Sequence Variants of a Minibinder against a CBM2 Domain-Containing Protein

The target was a CBM2 domain-containing protein from Pseudomonadota.

Target sequence: MRLHLAFVSLVLAGANAASASATAQSIDFAVENTGKTTLACSASIAHWYSANLGDVAPGENLSFSFGVDVATGTVFQMNTVGNKMAVQRVWCGRKGDDWQTRAEIPLERRAGVAPAPIHLRCTGDGERTGCTAQ

Starting minibinder sequence: SQWYRPNYYEFMEDMKELQERLKNNPEAMKLIEEFMKKTEKHKKPSEIPVEQMLKESPEYMKDLIEIVKFLEQ

In silico complex, binder last:
């Protein structure tokens, strides 16, 4: 059930990528790398394309944000031509192999629920990347 | 211009999950296979400008939405 709902939500969010925003809010992320390997964070945009959000060297931090239409729960990134691009997934993984070693960061998608800032401590030193909320 | 790159591994993992969820539905499985053939561009590791992605998205999403409706049954 959880995977079924998550997959359906990801597909439907992609279908809304062109909506104009009048009610946009932001969700802010801060990722601290407490491990010994460089991490890379990425987002899945409009299935199955990814955008690089940045690298995080050991001991460093990365910040990024997305827009949120709270009325619909849609998470988006504004593009340079003024369209909303739906964000399906956000993850951090080891640089050079970030998808295969990823920790996926859950996104609040419930309509009417305002997003909270997300602060994570992550390491890429094991088999996969591990992130914990602060 | 913003640039995006295909994530073939993400695509294949999502298709495997979709096939597993719908493995007992032959009609859905046929549509998934046809969708995978049409989207072979995800096997090409080149960056795509946002303008091209916007042009291609409506047809791409229409096919995918049809498949996903089987999950709601």
């Amino acid at each position: 059930m959880r995977l079924h709902l998550a997959f359906v939500s990801l597909v439907l969010a992609g279908a809304n990528a062109a909506s104009a925003s009048a009610t946009a809010q932001s969700i802010d992320f801060a990722v601290e790398n407490t491990g010994k390997t460089t991490l890379a964070c990425s987002a899945s945009i409009a299935h199955w394309y990814s955008a690089n959000l940045g690298d995080v060297a050991p001991g460093e931090n990365l910040s990024f944000s997305f827009g949120v239409d709270v009325a619909t729960g849609t998470v988006f990134q504004m593009n340079t031509v003024g369209n909303k691009m739906a964000v399906q997934r956000v993850w951090c993984g080891r640089k050079g192999d970030d998808w295969q070693t990823r920790a996926e960061i859950p996104l609040e998608r419930r309509a009417g629920v305002a997003p909270a800032p997300i602060h994570l401590r992550c390491t890429g030193d094991g088999e996969r990347t591990g992130c914990t909320a602060q | 211009s913003q640039w995006y790159r295909p994530n073939y591994y993400e695509f294949m993992e999502d298709m495997k999950e979709l096939q597993e969820r719908l493995k007992n539905n032959p009609e859905a499985m046929k549509l998934i296979e046809e969708f995978m053939k049409k989207t072979e561009k995800h096997k090409k590791p080149s960056e795509i400008p946002v303008e091209q992605m916007l042009k291609e998205s409506p047809e791409y999403m229409k096919d995918l939405i049809e498949i996903v409706k089987f999950l709601e049954q």

All structures and outcomes described here were computational predictions, not laboratory measurements.

(1) Once W3L was introduced, the predicted interaction with the target remained about the same. Neither tryptophan nor leucine at this binder loop position made a consistent contact, suggesting that the large indole ring contributed little. The starting design remained the current lead.

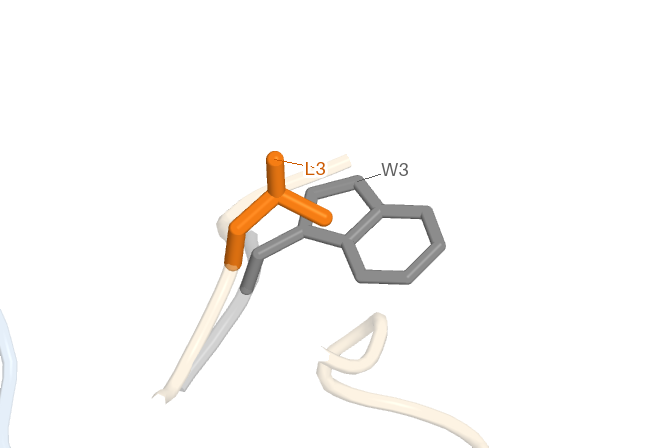
Binder mutation W3L, with the old side chain in gray and the new in orange; target residues, blue in the close-ups, were too distant to be drawn here. Each close-up shows one of several predicted models, with close polar atoms joined by dashes; only those that persist from model to model count as bonds in the text.

(2) The Q2F/D14F variant showed far poorer predicted binding. Binder loop residue Gln2 had hydrogen-bonded to the backbone of target Met78 and Thr80, while Asp14 in helix 1 had formed a hydrogen bond with target Trp48 and a salt bridge with target Arg89. Phenylalanine side chains cannot make these bonds, but the variant could not be placed reliably, and neither mutation could be singled out.

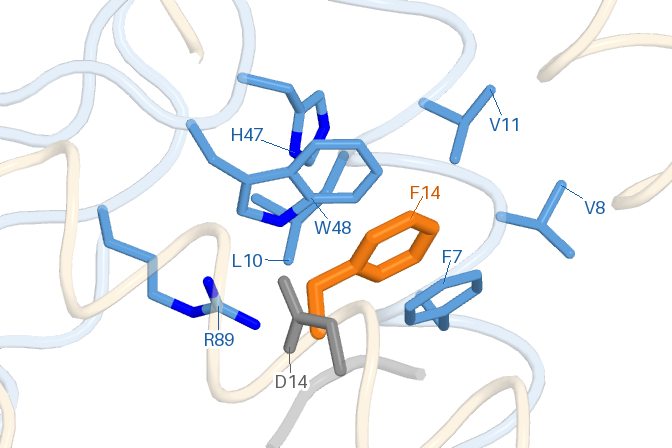
D14F, overlaid on the earlier pose, near target Phe7, His47, Trp48 and Arg89.

(3) The computed change in binding for F11V was a large decrease. Phe11, in binder helix 1, had rested against target Trp48, and no dependable pose emerged with valine. The short, branched side chain probably could not replace the broad aromatic surface offered to the indole.

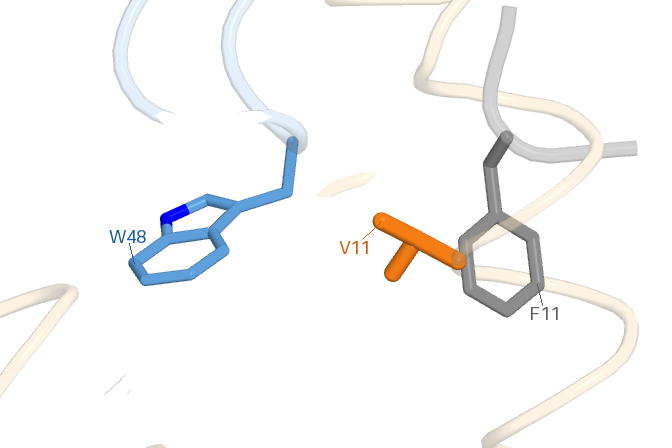
F11V beside target Trp48.

(4) The model indicated that W3L with F35L greatly strengthened the interface, and this variant became the current lead. Binder Leu3 only grazed the target, while Leu35 in helix 2 lay against target Trp48, as phenylalanine had. Elsewhere, binder Arg5 gained a hydrogen bond to target Ser42 and a salt bridge to target Asp98, although binder Asp14 lost its salt bridge. Since W3L alone had been neutral, the gain pointed to F35L, at least alongside Leu3. The smaller side chain may have let the binder settle better around Trp48.

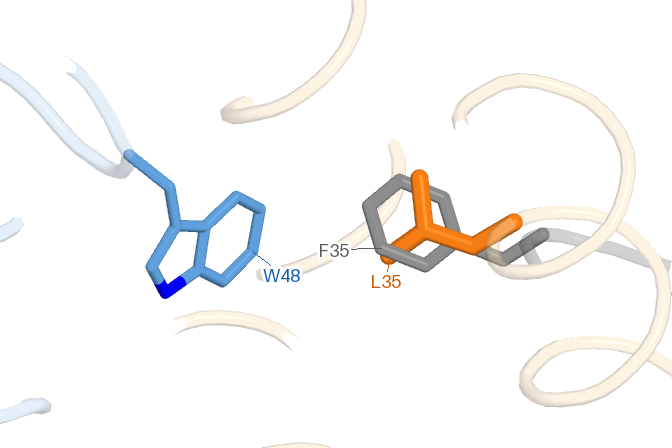
F35L beside target Trp48, with the old binder overlaid on the new pose.

(5) Once E10D was introduced, the modelled interaction weakened sharply. Glu10, in binder helix 1, had lain against target Trp48 and Trp99 and formed a salt bridge with target Arg89. Aspartate preserved the charge but left the binding mode uncertain, suggesting that the reach of the extra methylene group mattered.

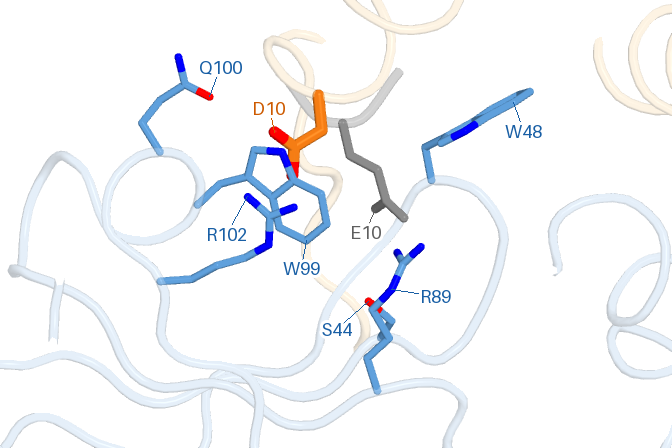
E10D, overlaid on the earlier pose, near target Trp48, Arg89 and Trp99.

(6) The V50T variant showed poorer predicted binding. Val50, in binder helix 3, had touched target Asn79 and Met85, whereas threonine retained only Asn79. Exchanging a methyl group for a hydroxyl probably sacrificed nonpolar contact without supplying a hydrogen bond in return. Binder Arg5 also lost its bond to target Ser42.

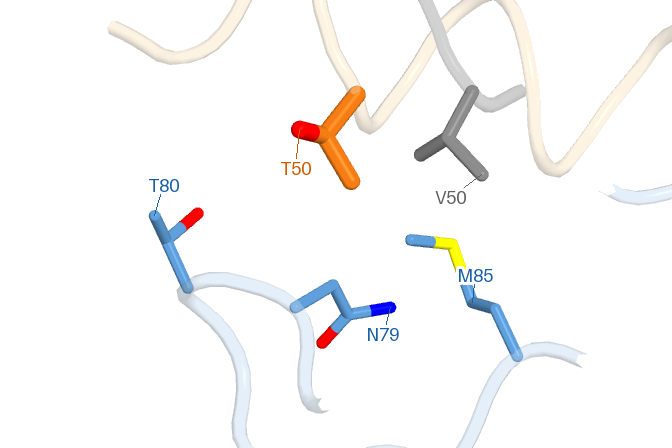
V50T with target Asn79, Thr80 and Met85.

(7) The computed change in binding for P6F was an increase, and the mutation joined W3L and F35L in the current lead. Proline at this binder loop position had contacted only target Tyr49, while phenylalanine reached both Tyr49 and Trp48, plausibly covering this aromatic pair more fully. Binder Glu56 also came to rest against target Tyr49, and binder Leu64 against target His47.

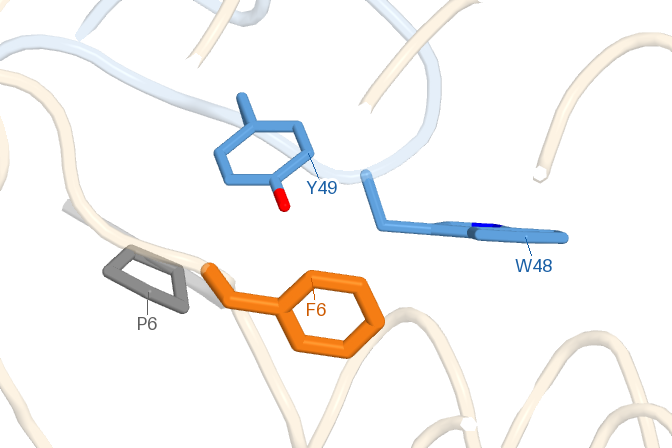
P6F with target Trp48 and Tyr49.

(8) According to the model, V50E left the interface about as strong as before. In binder helix 3, glutamate gave up valine's contact with target Met85, but met target Asn79 and hydrogen-bonded to the side chain and backbone of target Thr80. These bonds, which threonine had not made, may have offset the lost packing. The mutation was not retained.

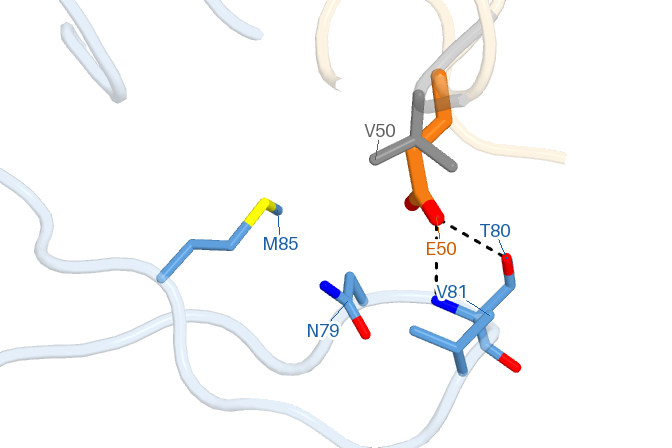
V50E with target Asn79, Thr80, Val81 and Met85.

(9) Once F6I was introduced, the predicted interaction became much weaker. Isoleucine in the binder loop kept the contact with target Tyr49 but not with Trp48. The pose shifted, separating binder Arg5 from target Ser42 and binder Asn7 from target Trp99. As proline had also missed Trp48, the aromatic ring appeared better suited to spanning the pair.

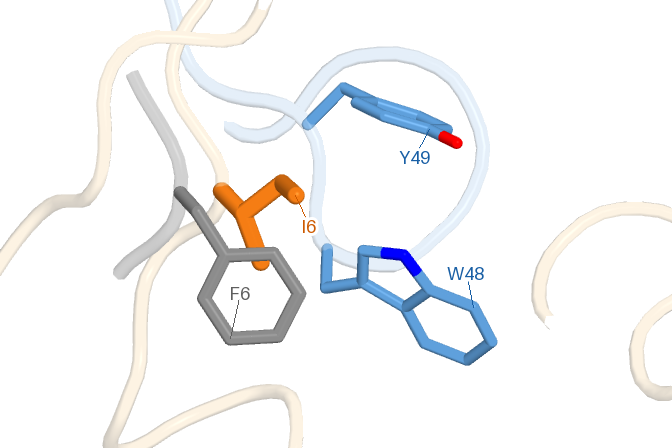
F6I with target Trp48 and Tyr49.

(10) The L3E/M61V variant showed far poorer modelled binding. Binder loop position 3 stayed at the fringe of the interface. In helix 3, Met61 had lain against Leu10 and Val11 of the target helix, whereas valine met target Val8 in a shifted pose that also parted binder Leu35 from target Trp48. Losing methionine's reach was a plausible cause, although the added charge could not be excluded.

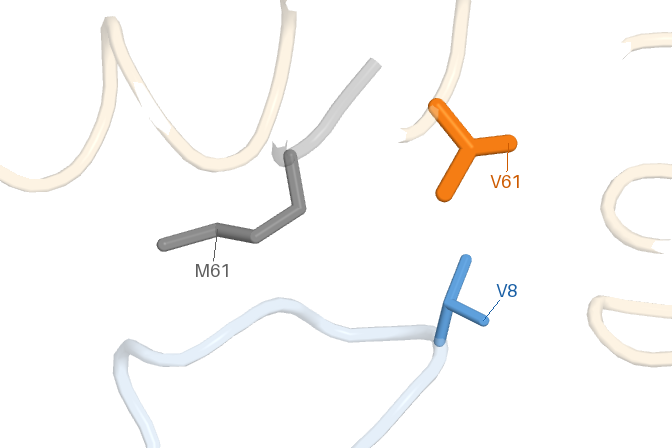
M61V beside target Val8, with the old binder overlaid on the new pose.

(11) The computed change in binding for E13M with V68I was a large decrease. Glu13, in binder helix 1, had hydrogen-bonded to target Trp99 and paired with target Arg102, while Val68 in helix 3 had touched target Phe7. The variant had no reliable pose, so the loss of polar bonds could not be distinguished from possible crowding by isoleucine.

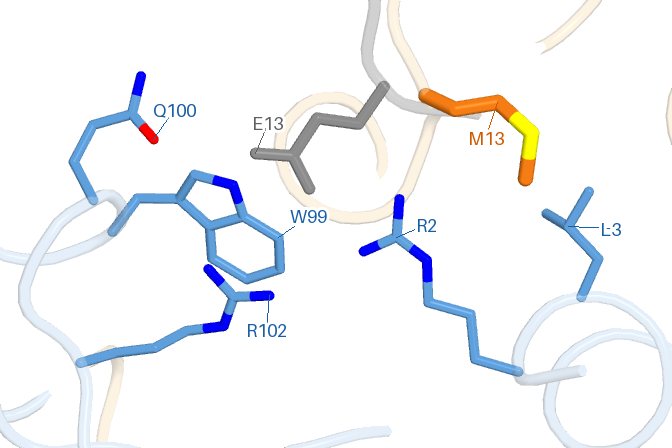
E13M, overlaid on the earlier pose, near target Trp99, Gln100 and Arg102.

(12) The model indicated that V50E with L64A left interface strength essentially unchanged. In binder helix 3, Glu50 again bonded to target Thr80. Leu64, in the same helix, had contacted target Phe7, His47 and Trp48, whereas alanine only brushed Trp48. Since V50E alone had been neutral, the leucine seemed dispensable in this background, which its contacts would not have suggested. Neither mutation was carried forward.

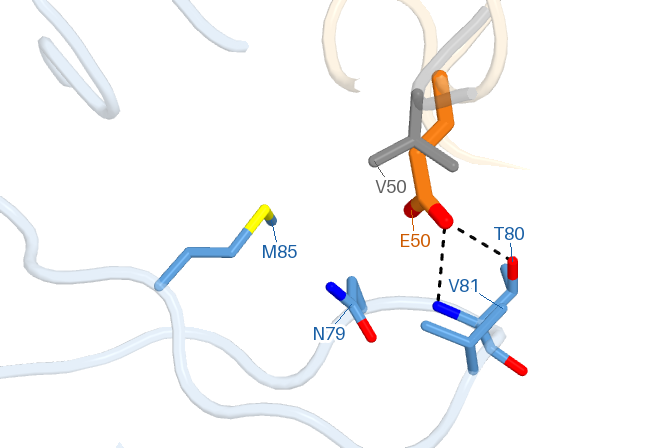
V50E, from the V50E/L64A variant, with target Asn79, Thr80, Val81 and Met85.

(13) Once F11E and L35F were introduced, the predicted interaction weakened greatly. Both positions, in binder helices 1 and 2, had contacted target Trp48, and the variant could not be positioned with confidence. One mutation put a charge in place of an aromatic ring, and the other reversed the favorable substitution of step 4, so both may have contributed.

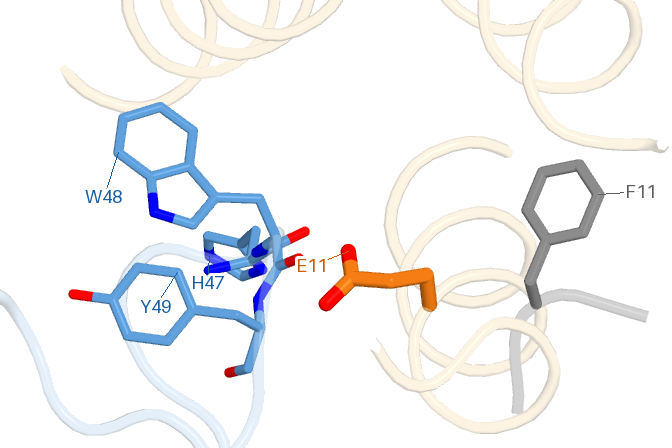
F11E with target His47, Trp48 and Tyr49.

(14) The E10K/M53V variant showed roughly unchanged predicted binding and did not replace the current lead. Lys10 in binder helix 1 still lay against target Trp48 and Trp99, although the salt bridge to target Arg89 gave way to neighboring like charges. In helix 3, Val53 kept methionine's contact with target Tyr49 but lost Met85. Together with step 5, this suggested that packing length could matter more than charge at position 10.

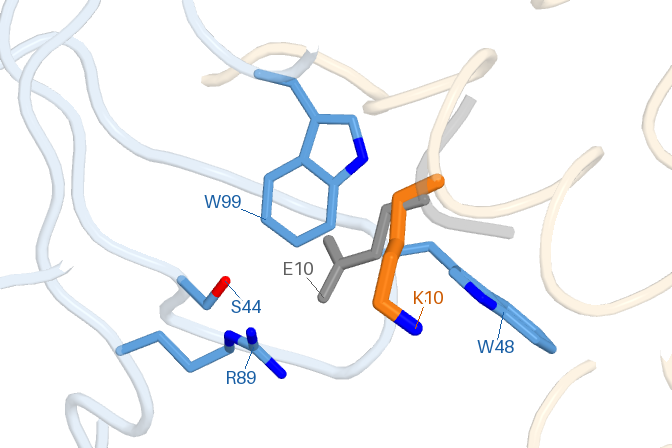
E10K with target Ser44, Trp48, Arg89 and Trp99.

(15) The computed change in binding for R5W with E13S was a steep decrease. The side chain of binder loop residue Arg5 had bonded to target Ser42 and Asp98, and that of Glu13 in helix 1 to target Trp99 and Arg102. Both mutations removed a charge complementary to the target, a plausible cause, but no trustworthy pose remained and their effects were not separated.

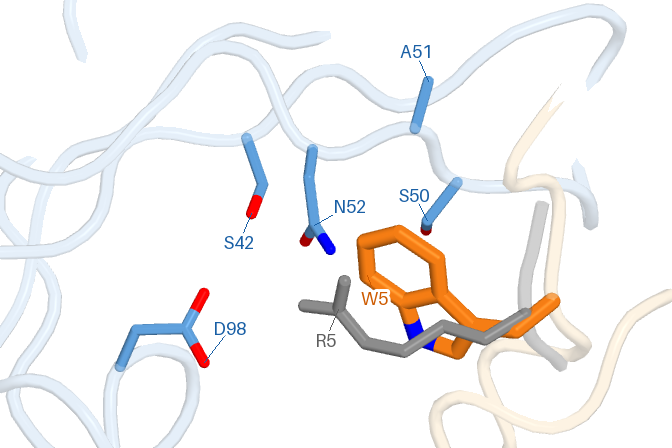
R5W near target Ser42, Ser50, Asn52 and Asp98.

(16) According to the model, E10R with L54N severely weakened the interface. Arg10 in binder helix 1 retained packing with target Trp48 and Trp99 and bonded to target Ser44, but brought positive charge close to target Arg89. In helix 3, Asn54 lost leucine's marginal contact with target Asn79 and Met85, and elsewhere binder Leu35 left Trp48. Because lysine had been tolerated, repulsion alone seemed insufficient. The bulkier guanidinium group, the polar asparagine or both may have been responsible.

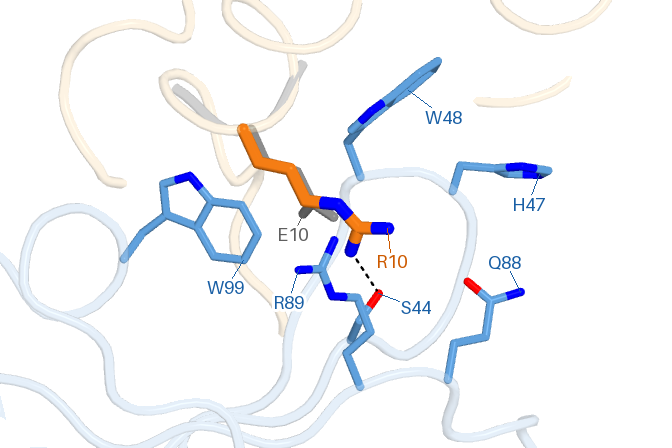
E10R near target Ser44, Trp48, Arg89 and Trp99.

(17) Once E13I and D14G were introduced, the modelled interaction weakened substantially. These neighbors in binder helix 1 had hydrogen-bonded to target Trp99 and Trp48, respectively, with Glu13 also pairing with target Arg102. The variant yielded no well-defined complex. Neither replacement offered a polar side chain, and glycine may also have destabilized the helix.

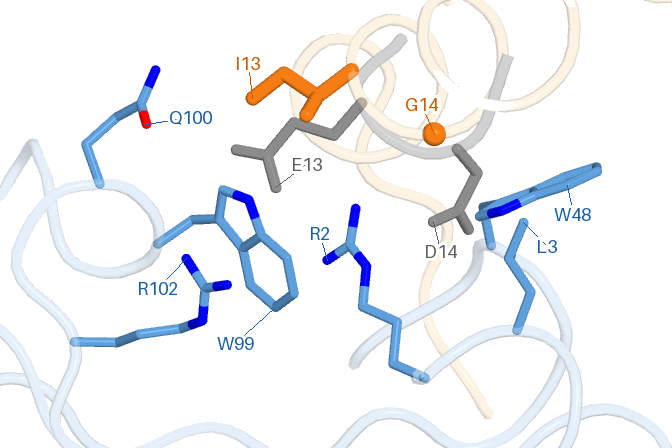
E13I and D14G, overlaid on the earlier pose, near target Leu3, Trp48, Trp99 and Arg102.

The best design overall was that of step 7, which carried W3L, P6F and F35L and was predicted to bind far better than the starting design.

Final sequence: SQLYRFNYYEFMEDMKELQERLKNNPEAMKLIEELMKKTEKHKKPSEIPVEQMLKESPEYMKDLIEIVKFLEQ

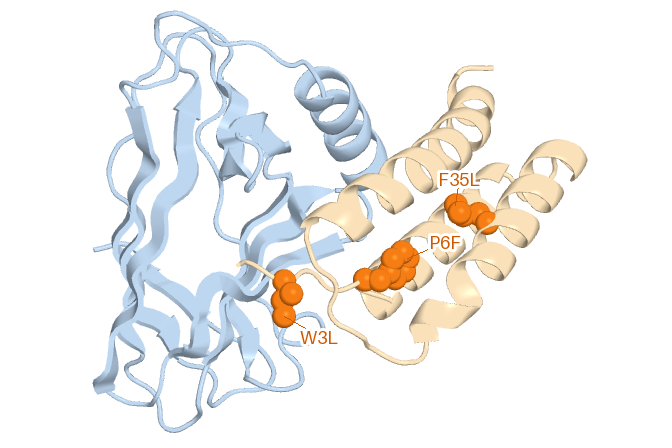
The whole final complex, with the target in pale blue, the binder in pale orange and the side chains that differ from the start as orange spheres.

Taken together, the predictions favored a binder that surrounded target Trp48 and Tyr49 with nonpolar side chains of suitable shape: phenylalanine at binder positions 6 and 11, and leucine at 35. Larger was not always better, since the aromatic ring preferred at 6 and 11 was disfavored at 35. Around this center, the best design used Arg5 to pair with target Asp98, Glu13 to engage target Trp99 and Arg102, Asp14 to bond to target Trp48, and Met61 to reach the target helix. Support for these residues was less direct, because each had been changed only alongside another mutation.

Binder position 10 appeared to need enough length to lie against target Trp48 and Trp99, which glutamate provided, as did lysine in combination with M53V. Position 50 accepted either nonpolar packing from valine or hydrogen bonding from glutamate, and positions 53 and 64 tolerated smaller residues in the combinations examined. The predictions argued against isoleucine at 6, aspartate at 10, valine at 11 and threonine at 50, and more tentatively against arginine at 10 or removal of the charged side chains at 5, 13 and 14.